# Reviewing substitutions in a nanobody designed against RelE

The target was RelE, the cytotoxic translational repressor of a toxin-antitoxin system from Alphaproteobacteria, represented by this sequence: MSKPLHTVVETPDYVADAKRAGTTEAERQRSVDTYAKTPDYGDEIQGSGGFRKGRVAGRGKGRSGGYRVVSIYLDETTPVFLVAVLSKGDRENFTDAEVAEFKKVATAIKSARRRSKQR

The starting binder was a 117-residue nanobody: QVQLQESGGGLVQPGGSLRLSCAASGSTDSIWRTGWYRQAPGKQRELVAAIRGTGSINYADSVKGRFTISRDNAKNTVYLQMNSLKPEDTAVYYCTAKDLLSQVDYWGQGTQVTVSS

Co-folded model of the target and the binder:
């Protein structure tokens, strides 16, 4: 192994979303592996301070090209958080208010991590 | 620490409406999921509605089409509009919030909703 893997945290809401979307355990493990190897996988949600959206391949019934994961990647020392799977009815784009909420959350996580390291 | 304060409960006739409010204070910046649970006497606490940072909303089947959750981020307040109330909606309604980083769940003290003739 030429690189250390990045820590990935599957939040309970993400796990629930992924199961509702019909993913298998193998598909969920593949998602974890993807982010562990490539923590900045997907496209940055502009203005969010580190939230990203990406499609992870899956074999769910009736789905094309996998399922859409929302993640947070902040830096090399902070775990990647998998926070949601978007439903078929969800929009591809987030509103300005939603992105502002993302930025607030990302900033809070960065601040909490900075204080922890200084201690 | 996050504090949650519910308001808006009360006594209402069947078919009536109420709007519950939940104001959040404290270290709220990484709160990701907010929502409402309810507990009727002798029953387990159940989800009513939740809204997440992505804007995704979940409702219990028993309230779909009658209840609407919304959030005002500037006021750190989440609302539950309850229309077409039924006696079966009688319960204590609890506001809840989950912090994304710590995964801690916060709960309010609850507000009583009673639907009776």
């Amino acid at each position: 192994m030429s690189k250390p893997l990045h820590t990935v945290v599957e939040t309970p809401d993400y796990v629930a979303d992924a199961k509702r979307a019909g993913t298998t355990e193998a598909e969920r493990q593949r998602s974890v592996d993807t982010y562990a190897k490539t923590p900045d996988y997907g496209d940055e949600i502009q203005g969010s301070g580190g939230f990203r959206k990406g499609r992870v391949a899956g074999r769910g019934k009736g789905r094309s090209g996998g399922y859409r994961v929302v993640s947070i990647y902040l830096d090399e020392t902070t775990p990647v958080f998998l926070v949601a799977v978007l439903s078929k009815g969800d929009r591809e784009n987030f509103t300005d208010a939603e992105v502002a909420e993302f930025k607030k959350v990302a900033t809070a996580i960065k601040s909490a991590r900075r204080r922890s390291k200084q201690r | 620490q996050v504090q949650l304060q519910e308001s808006g409960g009360g006594l209402v006739q069947p078919g009536g409406s109420l709007r519950l409010s939940c104001a959040a204070s404290g270290s709220t910046d990484s709160i990701w999921r907010t929502g409402w649970y309810r507990q009727a006497p002798g029953k387990q606490r159940e989800l009513v509605a939740a809204i997440r940072g992505t804007g995704s909303i979940n409702y219990a089947d028993s309230v779909k089409g009658r209840f609407t959750i919304s959030r005002d981020n500037a006021k750190n307040t989440v609302y539950l509009q309850m229309n077409s109330l039924k006696p079966e909606d009688t319960a204590v309604y609890y506001c809840t919030a989950k912090d994304l980083l710590s995964q801690v769940d916060y709960w309010g003290q609850g507000t009583q909703v009673t639907v009776s003739s």

The site combined a hydrophobic surface with charged neighbors. Target strand residues Phe51, Phe81 and Val83 and helix residues Phe102, Val105 and Ile109 supplied much of the nonpolar area. An earlier target helix presented Pro12, Asp13, Asp17 and Arg20, while Asp90, Glu98 and Glu101 added further acidic groups.

In the starting binder, Trp32 in CDR1 and Leu100 and Leu101 in CDR3 lay against the hydrophobic surface. Binder Arg33 and Arg52 formed salt bridges with target Asp13 and Asp17, respectively.

All structures and binding outcomes described here came from computation, and none was measured. Residues are numbered sequentially along each chain, without an antibody numbering scheme. Each step was compared with the template, meaning the best design up to that point.

## 1. Ser102 to Ala

Changing Ser102 to Ala in CDR3 was predicted to be helpful, and the variant became the template. The serine had made no lasting contact, whereas alanine rested against target Pro12. Elsewhere, binder Trp32 gained a hydrogen bond and Arg52 a salt bridge to target Asp13. Binder Thr54 reached target Phe102, while binder Leu101 left target Ile109. A small nonpolar group plausibly suited the proline ring, although the benefit may have come from these wider adjustments.

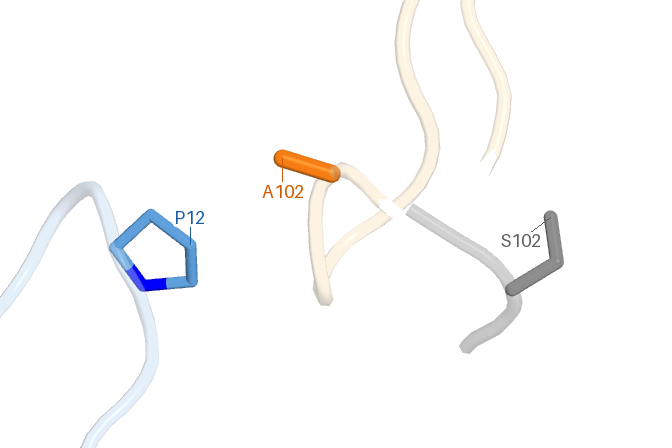
Ser102 to Ala beside target Pro12, with the old binder overlaid on the new pose, the old side chain gray, the new one orange and the target blue. Throughout, dashed lines are the polar contacts of just the one model drawn; the description keeps to bonds found in a majority of the models.

## 2. Ser30 to Tyr and Ala102 to Val

Ser30 to Tyr in CDR1, together with Ala102 to Val in CDR3, was inferior by the score and was discarded. Tyrosine lay against target Ala108 and hydrogen-bonded to its backbone, but valine did not keep the contact with target Pro12. The other contacts gained in step 1 also disappeared. Branched valine may have fitted poorly, though its effect could not be separated from the tyrosine's.

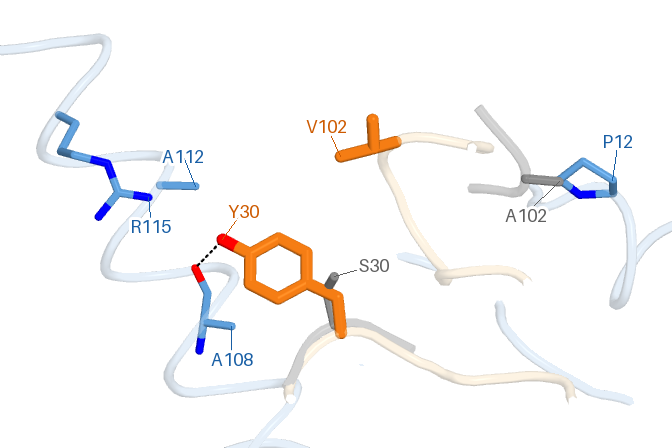
Ser30 to Tyr and Ala102 to Val, with target Pro12, Ala108, Ala112 and Arg115.

## 3. Ile31 to Glu and Arg33 to Ala

The CDR1 pair Ile31 to Glu and Arg33 to Ala was computed to be strongly unfavorable, so the template stood. Alanine removed the salt bridge from position 33 to target Asp13, and binder Trp32 and Arg52 lost their polar links to that aspartate, although binder Lys98 gained one. The new glutamate only grazed target Glu101 and Val105. Removing a positive charge and adding a negative one near acidic residues could both have contributed.

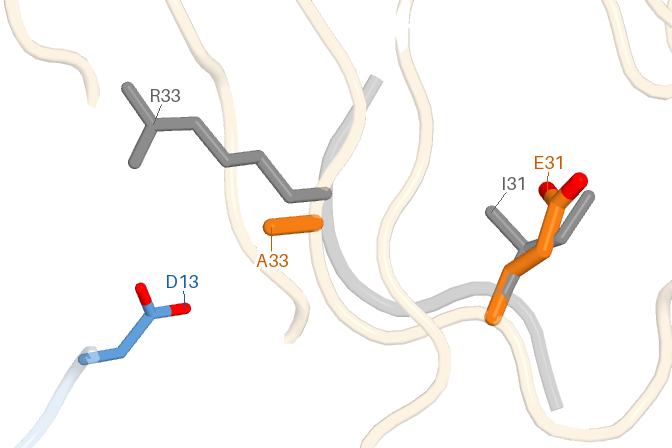
Ile31 to Glu and Arg33 to Ala, with target Asp13.

## 4. Gly53 to Ile and Leu101 to Phe

Combining Gly53 to Ile in CDR2 with Leu101 to Phe in CDR3 was superior by the score, and both were carried forward. Where glycine had hardly reached the target, isoleucine covered Glu101, Phe102 and Val105 on its helix. Phenylalanine kept leucine's contact with target Phe81 and extended to Thr11 and Ile109.

Binder framework residue Arg71 also gained a salt bridge to target Glu101. In exchange, binder Trp32 gave up target Phe102 and Val105, and binder Thr54 left target Phe94. Fuller coverage of the hydrophobic surface was a likely explanation, but this step could not divide the credit.

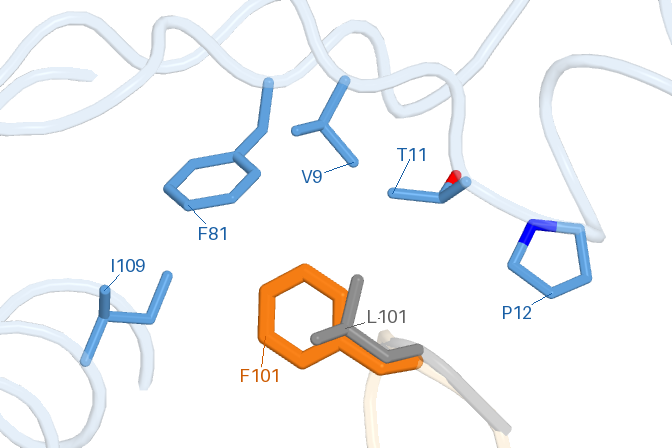
Leu101 to Phe among target Val9, Thr11, Pro12, Phe81 and Ile109.

## 5. Arg52 to Lys and Ser56 to Leu

In CDR2, Arg52 to Lys with Ser56 to Leu was predicted to be harmful, and neither was kept. Lysine retained the salt bridge to target Asp17 but lost the one to Asp13. Leucine settled against target Leu86 and Asp90, where serine had only brushed the aspartate. The cost may have come from losing arginine's broad guanidinium group, or from placing a nonpolar side chain against a carboxylate.

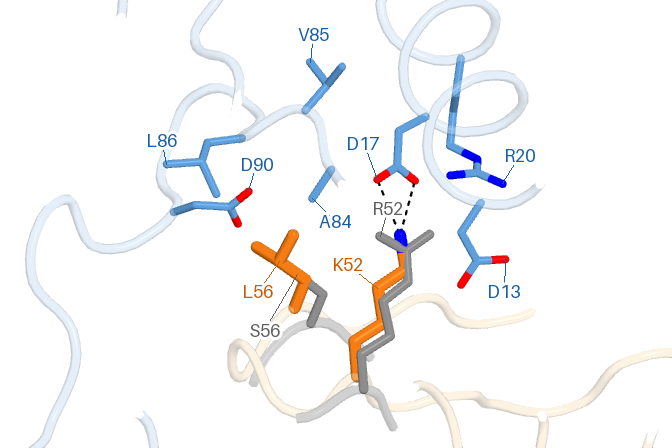
Arg52 to Lys and Ser56 to Leu, with target residues including Asp13, Asp17, Arg20, Leu86 and Asp90.

## 6. Arg33 to Lys and Asn58 to Glu

Arg33 to Lys in CDR1 and Asn58 to Glu in CDR2 were together computed to be favorable, and both entered the template. Lysine preserved the salt bridge to target Asp13. Glutamate, like asparagine, made only marginal contact with target Arg20, and binder Thr54 returned to target Phe94. Attraction between the glutamate and that arginine was conceivable, but the contacts did not clearly explain the gain.

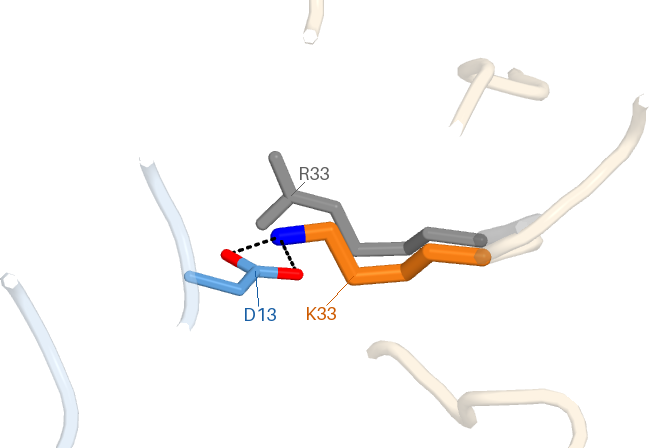
Arg33 to Lys beside target Asp13.

## 7. Arg52 to Lys and Ile53 to Val

The CDR2 variant carrying Arg52 to Lys and Ile53 to Val was inferior by the score and was set aside. This time lysine kept the salt bridges to target Asp13 and Asp17. Valine still met target Glu101 and Phe102 but no longer reached Val105. Thinner coverage of the helix was a plausible cause, though lysine might have been a poorer partner even with its bridges intact.

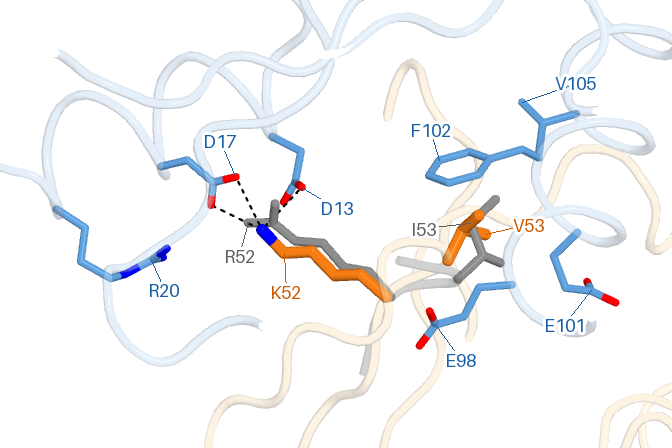
Arg52 to Lys and Ile53 to Val, with target residues including Asp13, Asp17, Glu101, Phe102 and Val105.

## 8. Gly55 to Tyr

Gly55 to Tyr in CDR2 was predicted to be harmless but offered no advantage, so glycine stayed. The ring leaned on target Glu98, which glycine had scarcely touched, while binder Ile53 lost contact with target Glu101. The added bulk appeared to trade one contact for another.

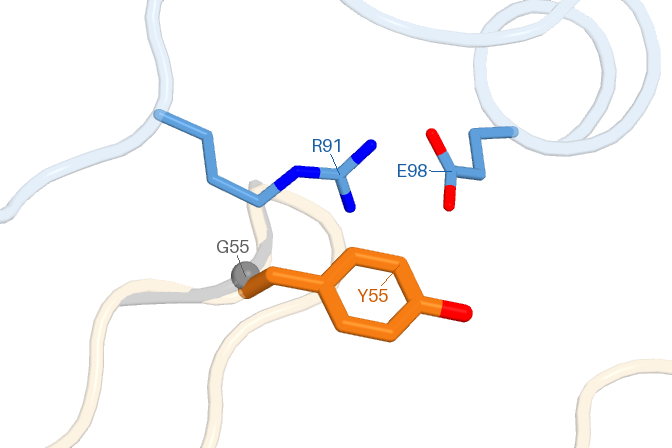
Gly55 to Tyr near target Arg91 and Glu98.

## 9. Phe101 to Leu

Reverting Phe101 to Leu in CDR3 was computed to be neutral, and the template kept phenylalanine. Leucine held on to target Phe81 but not Thr11 or Ile109. A hydrogen bond from binder Ser56 to target Asp90, present in the template by then, was also lost. The aromatic ring therefore seemed dispensable, which pointed indirectly to binder Ile53 as the more useful substitution of step 4.

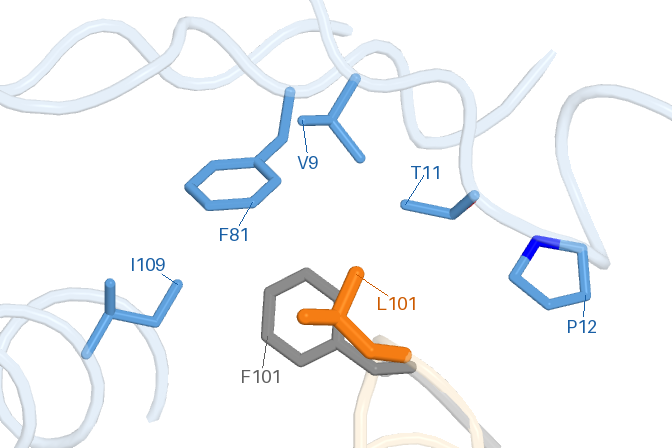
Phe101 to Leu among target Val9, Thr11, Pro12, Phe81 and Ile109.

## 10. Leu100 to Ala

Leu100 to Ala in CDR3 was predicted to be very harmful and was rejected. Leucine had nestled against target Thr11 and Val83, whereas alanine only skimmed Val105. Binder Ala102 ceded target Pro12 to binder Gln103, binder Phe101 reached target Val105, and binder Ser56 lost its hydrogen bond. Because this substitution came alone, it singled out Leu100 as important, probably for filling hydrophobic space that a methyl group could not.

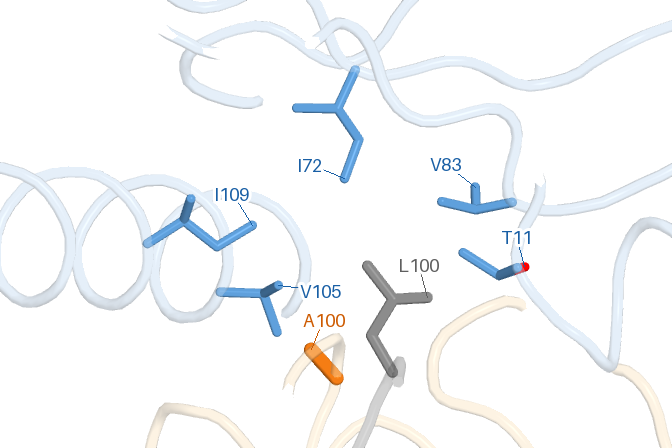
Leu100 to Ala among target Thr11, Ile72, Val83, Val105 and Ile109.

## 11. Ala102 to Ser

Returning Ala102 to Ser in CDR3 gave a design about equal by the score, and alanine was retained. The contact with target Pro12 vanished and the others held. That contact evidently mattered little in this template, suggesting that the benefit in step 1 had depended on the surrounding sequence.

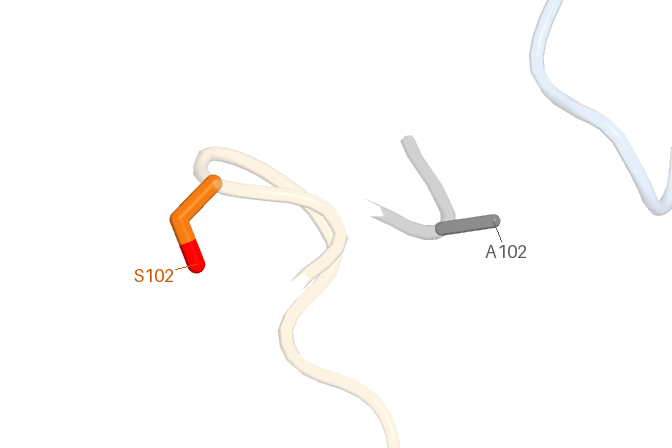
Ala102 to Ser, with the old binder overlaid on the new pose and no target residue near enough to draw.

## 12. Ile53 to His and Gly55 to Asn

Pairing Ile53 to His with Gly55 to Asn in CDR2 was computed to be unfavorable, leaving the template unchanged. Asparagine hydrogen-bonded to target Glu98, and histidine kept Glu101 and Phe102 but missed Val105. Binder Arg71 also lost its salt bridge to target Glu101. As in step 7, replacing the isoleucine cost its reach to target Val105, a possible shared cause that neither step isolated.

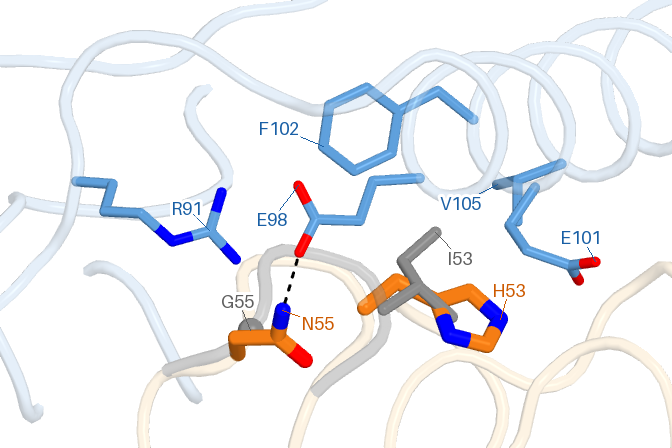
Ile53 to His and Gly55 to Asn, with target Arg91, Glu98, Glu101, Phe102 and Val105.

## 13. Arg52 to Tyr and Gly55 to Tyr

With Arg52 to Tyr and Gly55 to Tyr in CDR2, the design was far inferior by the score and was dropped. Binder Tyr52 still touched target Asp13 but could not form salt bridges with it or Asp17. Binder Tyr55 again met target Glu98, while binder Thr54 and Arg71 lost target Phe94 and Glu101, respectively. Since Gly55 to Tyr alone had been neutral, the lost charge at position 52 was the likeliest cause.

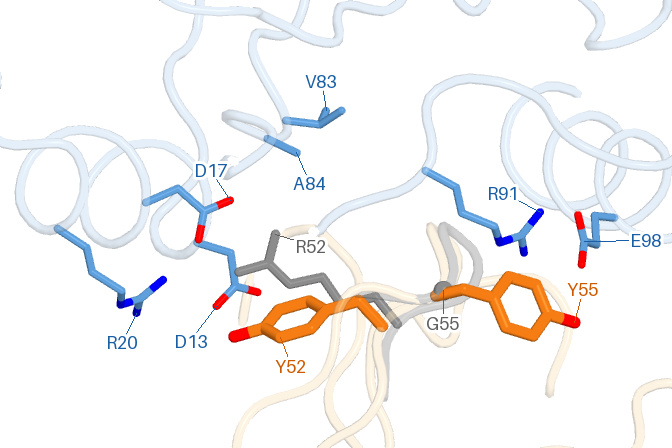
Arg52 to Tyr and Gly55 to Tyr, with target residues including Asp13, Asp17, Arg20 and Glu98.

## 14. Ser30 to Val and Lys33 to Trp

The CDR1 substitutions Ser30 to Val and Lys33 to Trp were jointly predicted to be harmful and were not adopted. Valine found no stable partner, and tryptophan reduced the salt bridge with target Asp13 to a glancing contact. Contacts with target Phe94, Asp90 and Ile109 were lost too. Read alongside step 3, this suggested that binder position 33 needed a positive charge.

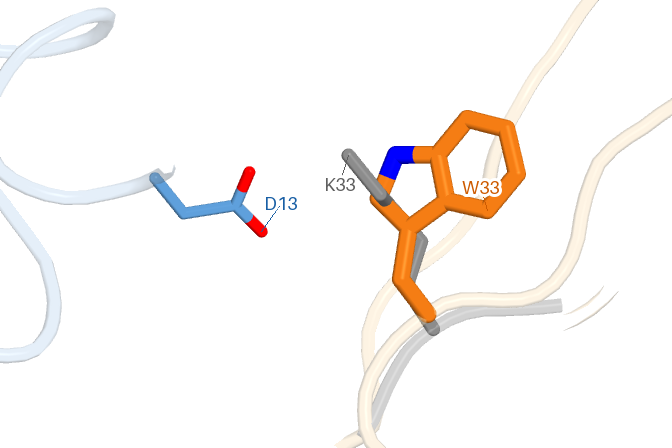
Lys33 to Trp beside target Asp13.

## 15. Ile31 to Val and Ser56 to Ala

Ile31 to Val in CDR1 plus Ser56 to Ala in CDR2 was computed to be neutral, and the template remained. Valine, like isoleucine, lay at the fringe of target Val105. Alanine lacked the hydroxyl that had bonded to target Asp90. That bond apparently contributed little, perhaps because water could replace it.

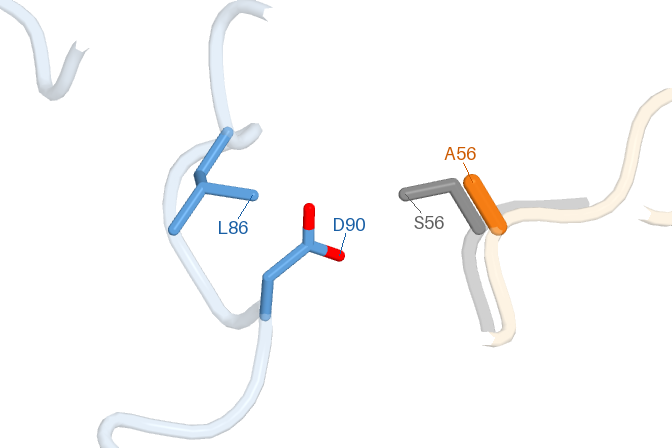
Ser56 to Ala near target Leu86 and Asp90.

## 16. Glu58 to Trp

By the score, Glu58 to Trp in CDR2 was about level with the template, and it was not taken up. Glutamate's faint contact with target Arg20 disappeared, and tryptophan made no steady contact of its own. Tolerance of so different a residue argued against an important charge pair here, and hinted that binder Lys33 had mattered more in step 6.

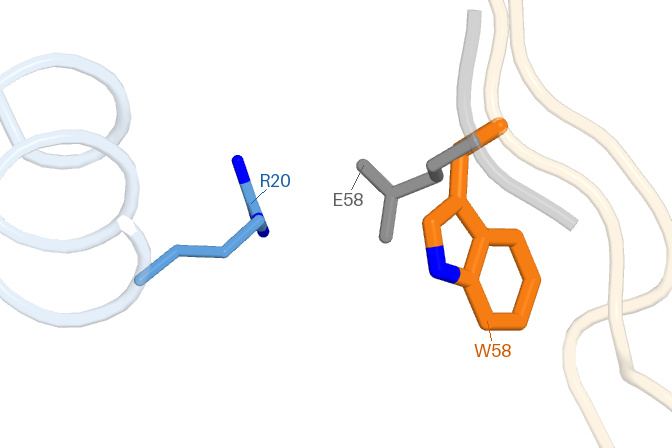
Glu58 to Trp near target Arg20.

## 17. Thr28 to Ile

Thr28 to Ile in CDR1 was predicted to be harmless, with no gain, and threonine stayed. Neither side chain engaged the target persistently, so the added hydrophobic surface presumably had nothing to cover.

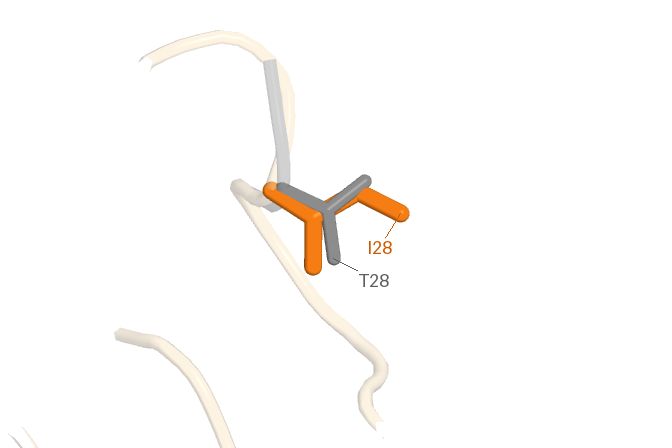
Thr28 to Ile, with no target residue close enough to show.

## 18. Ile31 to Gly and Ala102 to Thr

Ile31 to Gly in CDR1 with Ala102 to Thr in CDR3 was computed to be highly unfavorable and was discarded. Threonine lost target Pro12, glycine only brushed target Val105 and Ala108, and the binder shifted on the site. Binder Arg52 gained a hydrogen bond to the backbone of target Val83, and binder Leu100 reached target Ile109. However, binder Asp29 left target Lys104, and binder Trp32 and Ser56 lost their hydrogen bonds. Glycine may have loosened CDR1, or branched threonine may have fitted poorly, as suspected for valine in step 2.

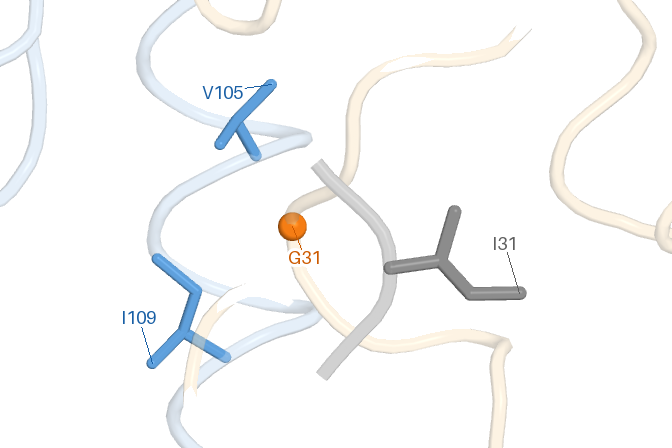
Ile31 to Gly near target Val105 and Ile109, with the old binder overlaid on the new pose.

## The resulting design

The best design was the template established in step 6. It carried Arg33 to Lys, Gly53 to Ile, Asn58 to Glu, Leu101 to Phe and Ser102 to Ala. It was far superior to the start by the score, and its interface was predicted with confidence.

Its sequence was: QVQLQESGGGLVQPGGSLRLSCAASGSTDSIWKTGWYRQAPGKQRELVAAIRITGSIEYADSVKGRFTISRDNAKNTVYLQMNSLKPEDTAVYYCTAKDLFAQVDYWGQGTQVTVSS

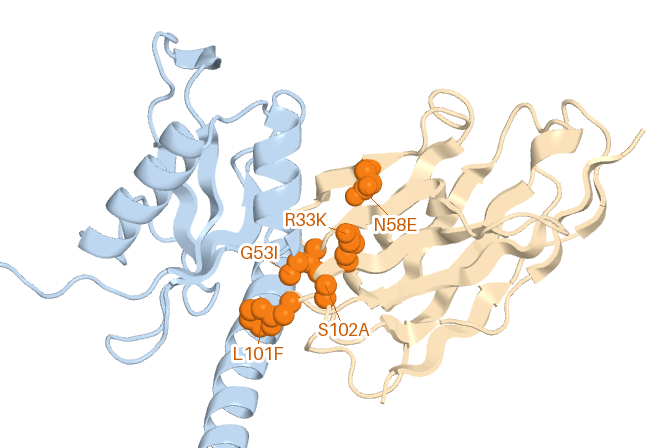
The whole final complex, with the target pale blue, the binder pale orange and side chains that differ from the start as orange spheres.

## What this target wanted from a binder

The predictions favored hydrophobic coverage paired with positive charge toward target Asp13 and Asp17. The clearest evidence supported leucine at binder position 100, against target Thr11 and Val83. Paired substitutions supported isoleucine at binder position 53, reaching target Val105, along with arginine at 52 and lysine or arginine at 33 for the aspartates. Binder Trp32 contacted target Asp13, Phe51 and Val83, but was never varied.

Binder position 101 accepted leucine or phenylalanine, and 102 accepted alanine or, in the later template, serine. Positions 28, 55 and 58 tolerated larger residues without benefit, and 56 did not need its hydroxyl.

The predictions disfavored cutting binder Leu100 back to alanine and removing the charge at 33 or 52. Designs with lysine at 52, valine or histidine at 53, leucine at 56, glycine or glutamate at 31, or a branched residue at 102 also fared worse, though each carried a second substitution. New contacts at the edge of the site did not make up for losses at the aspartates or on the hydrophobic surface.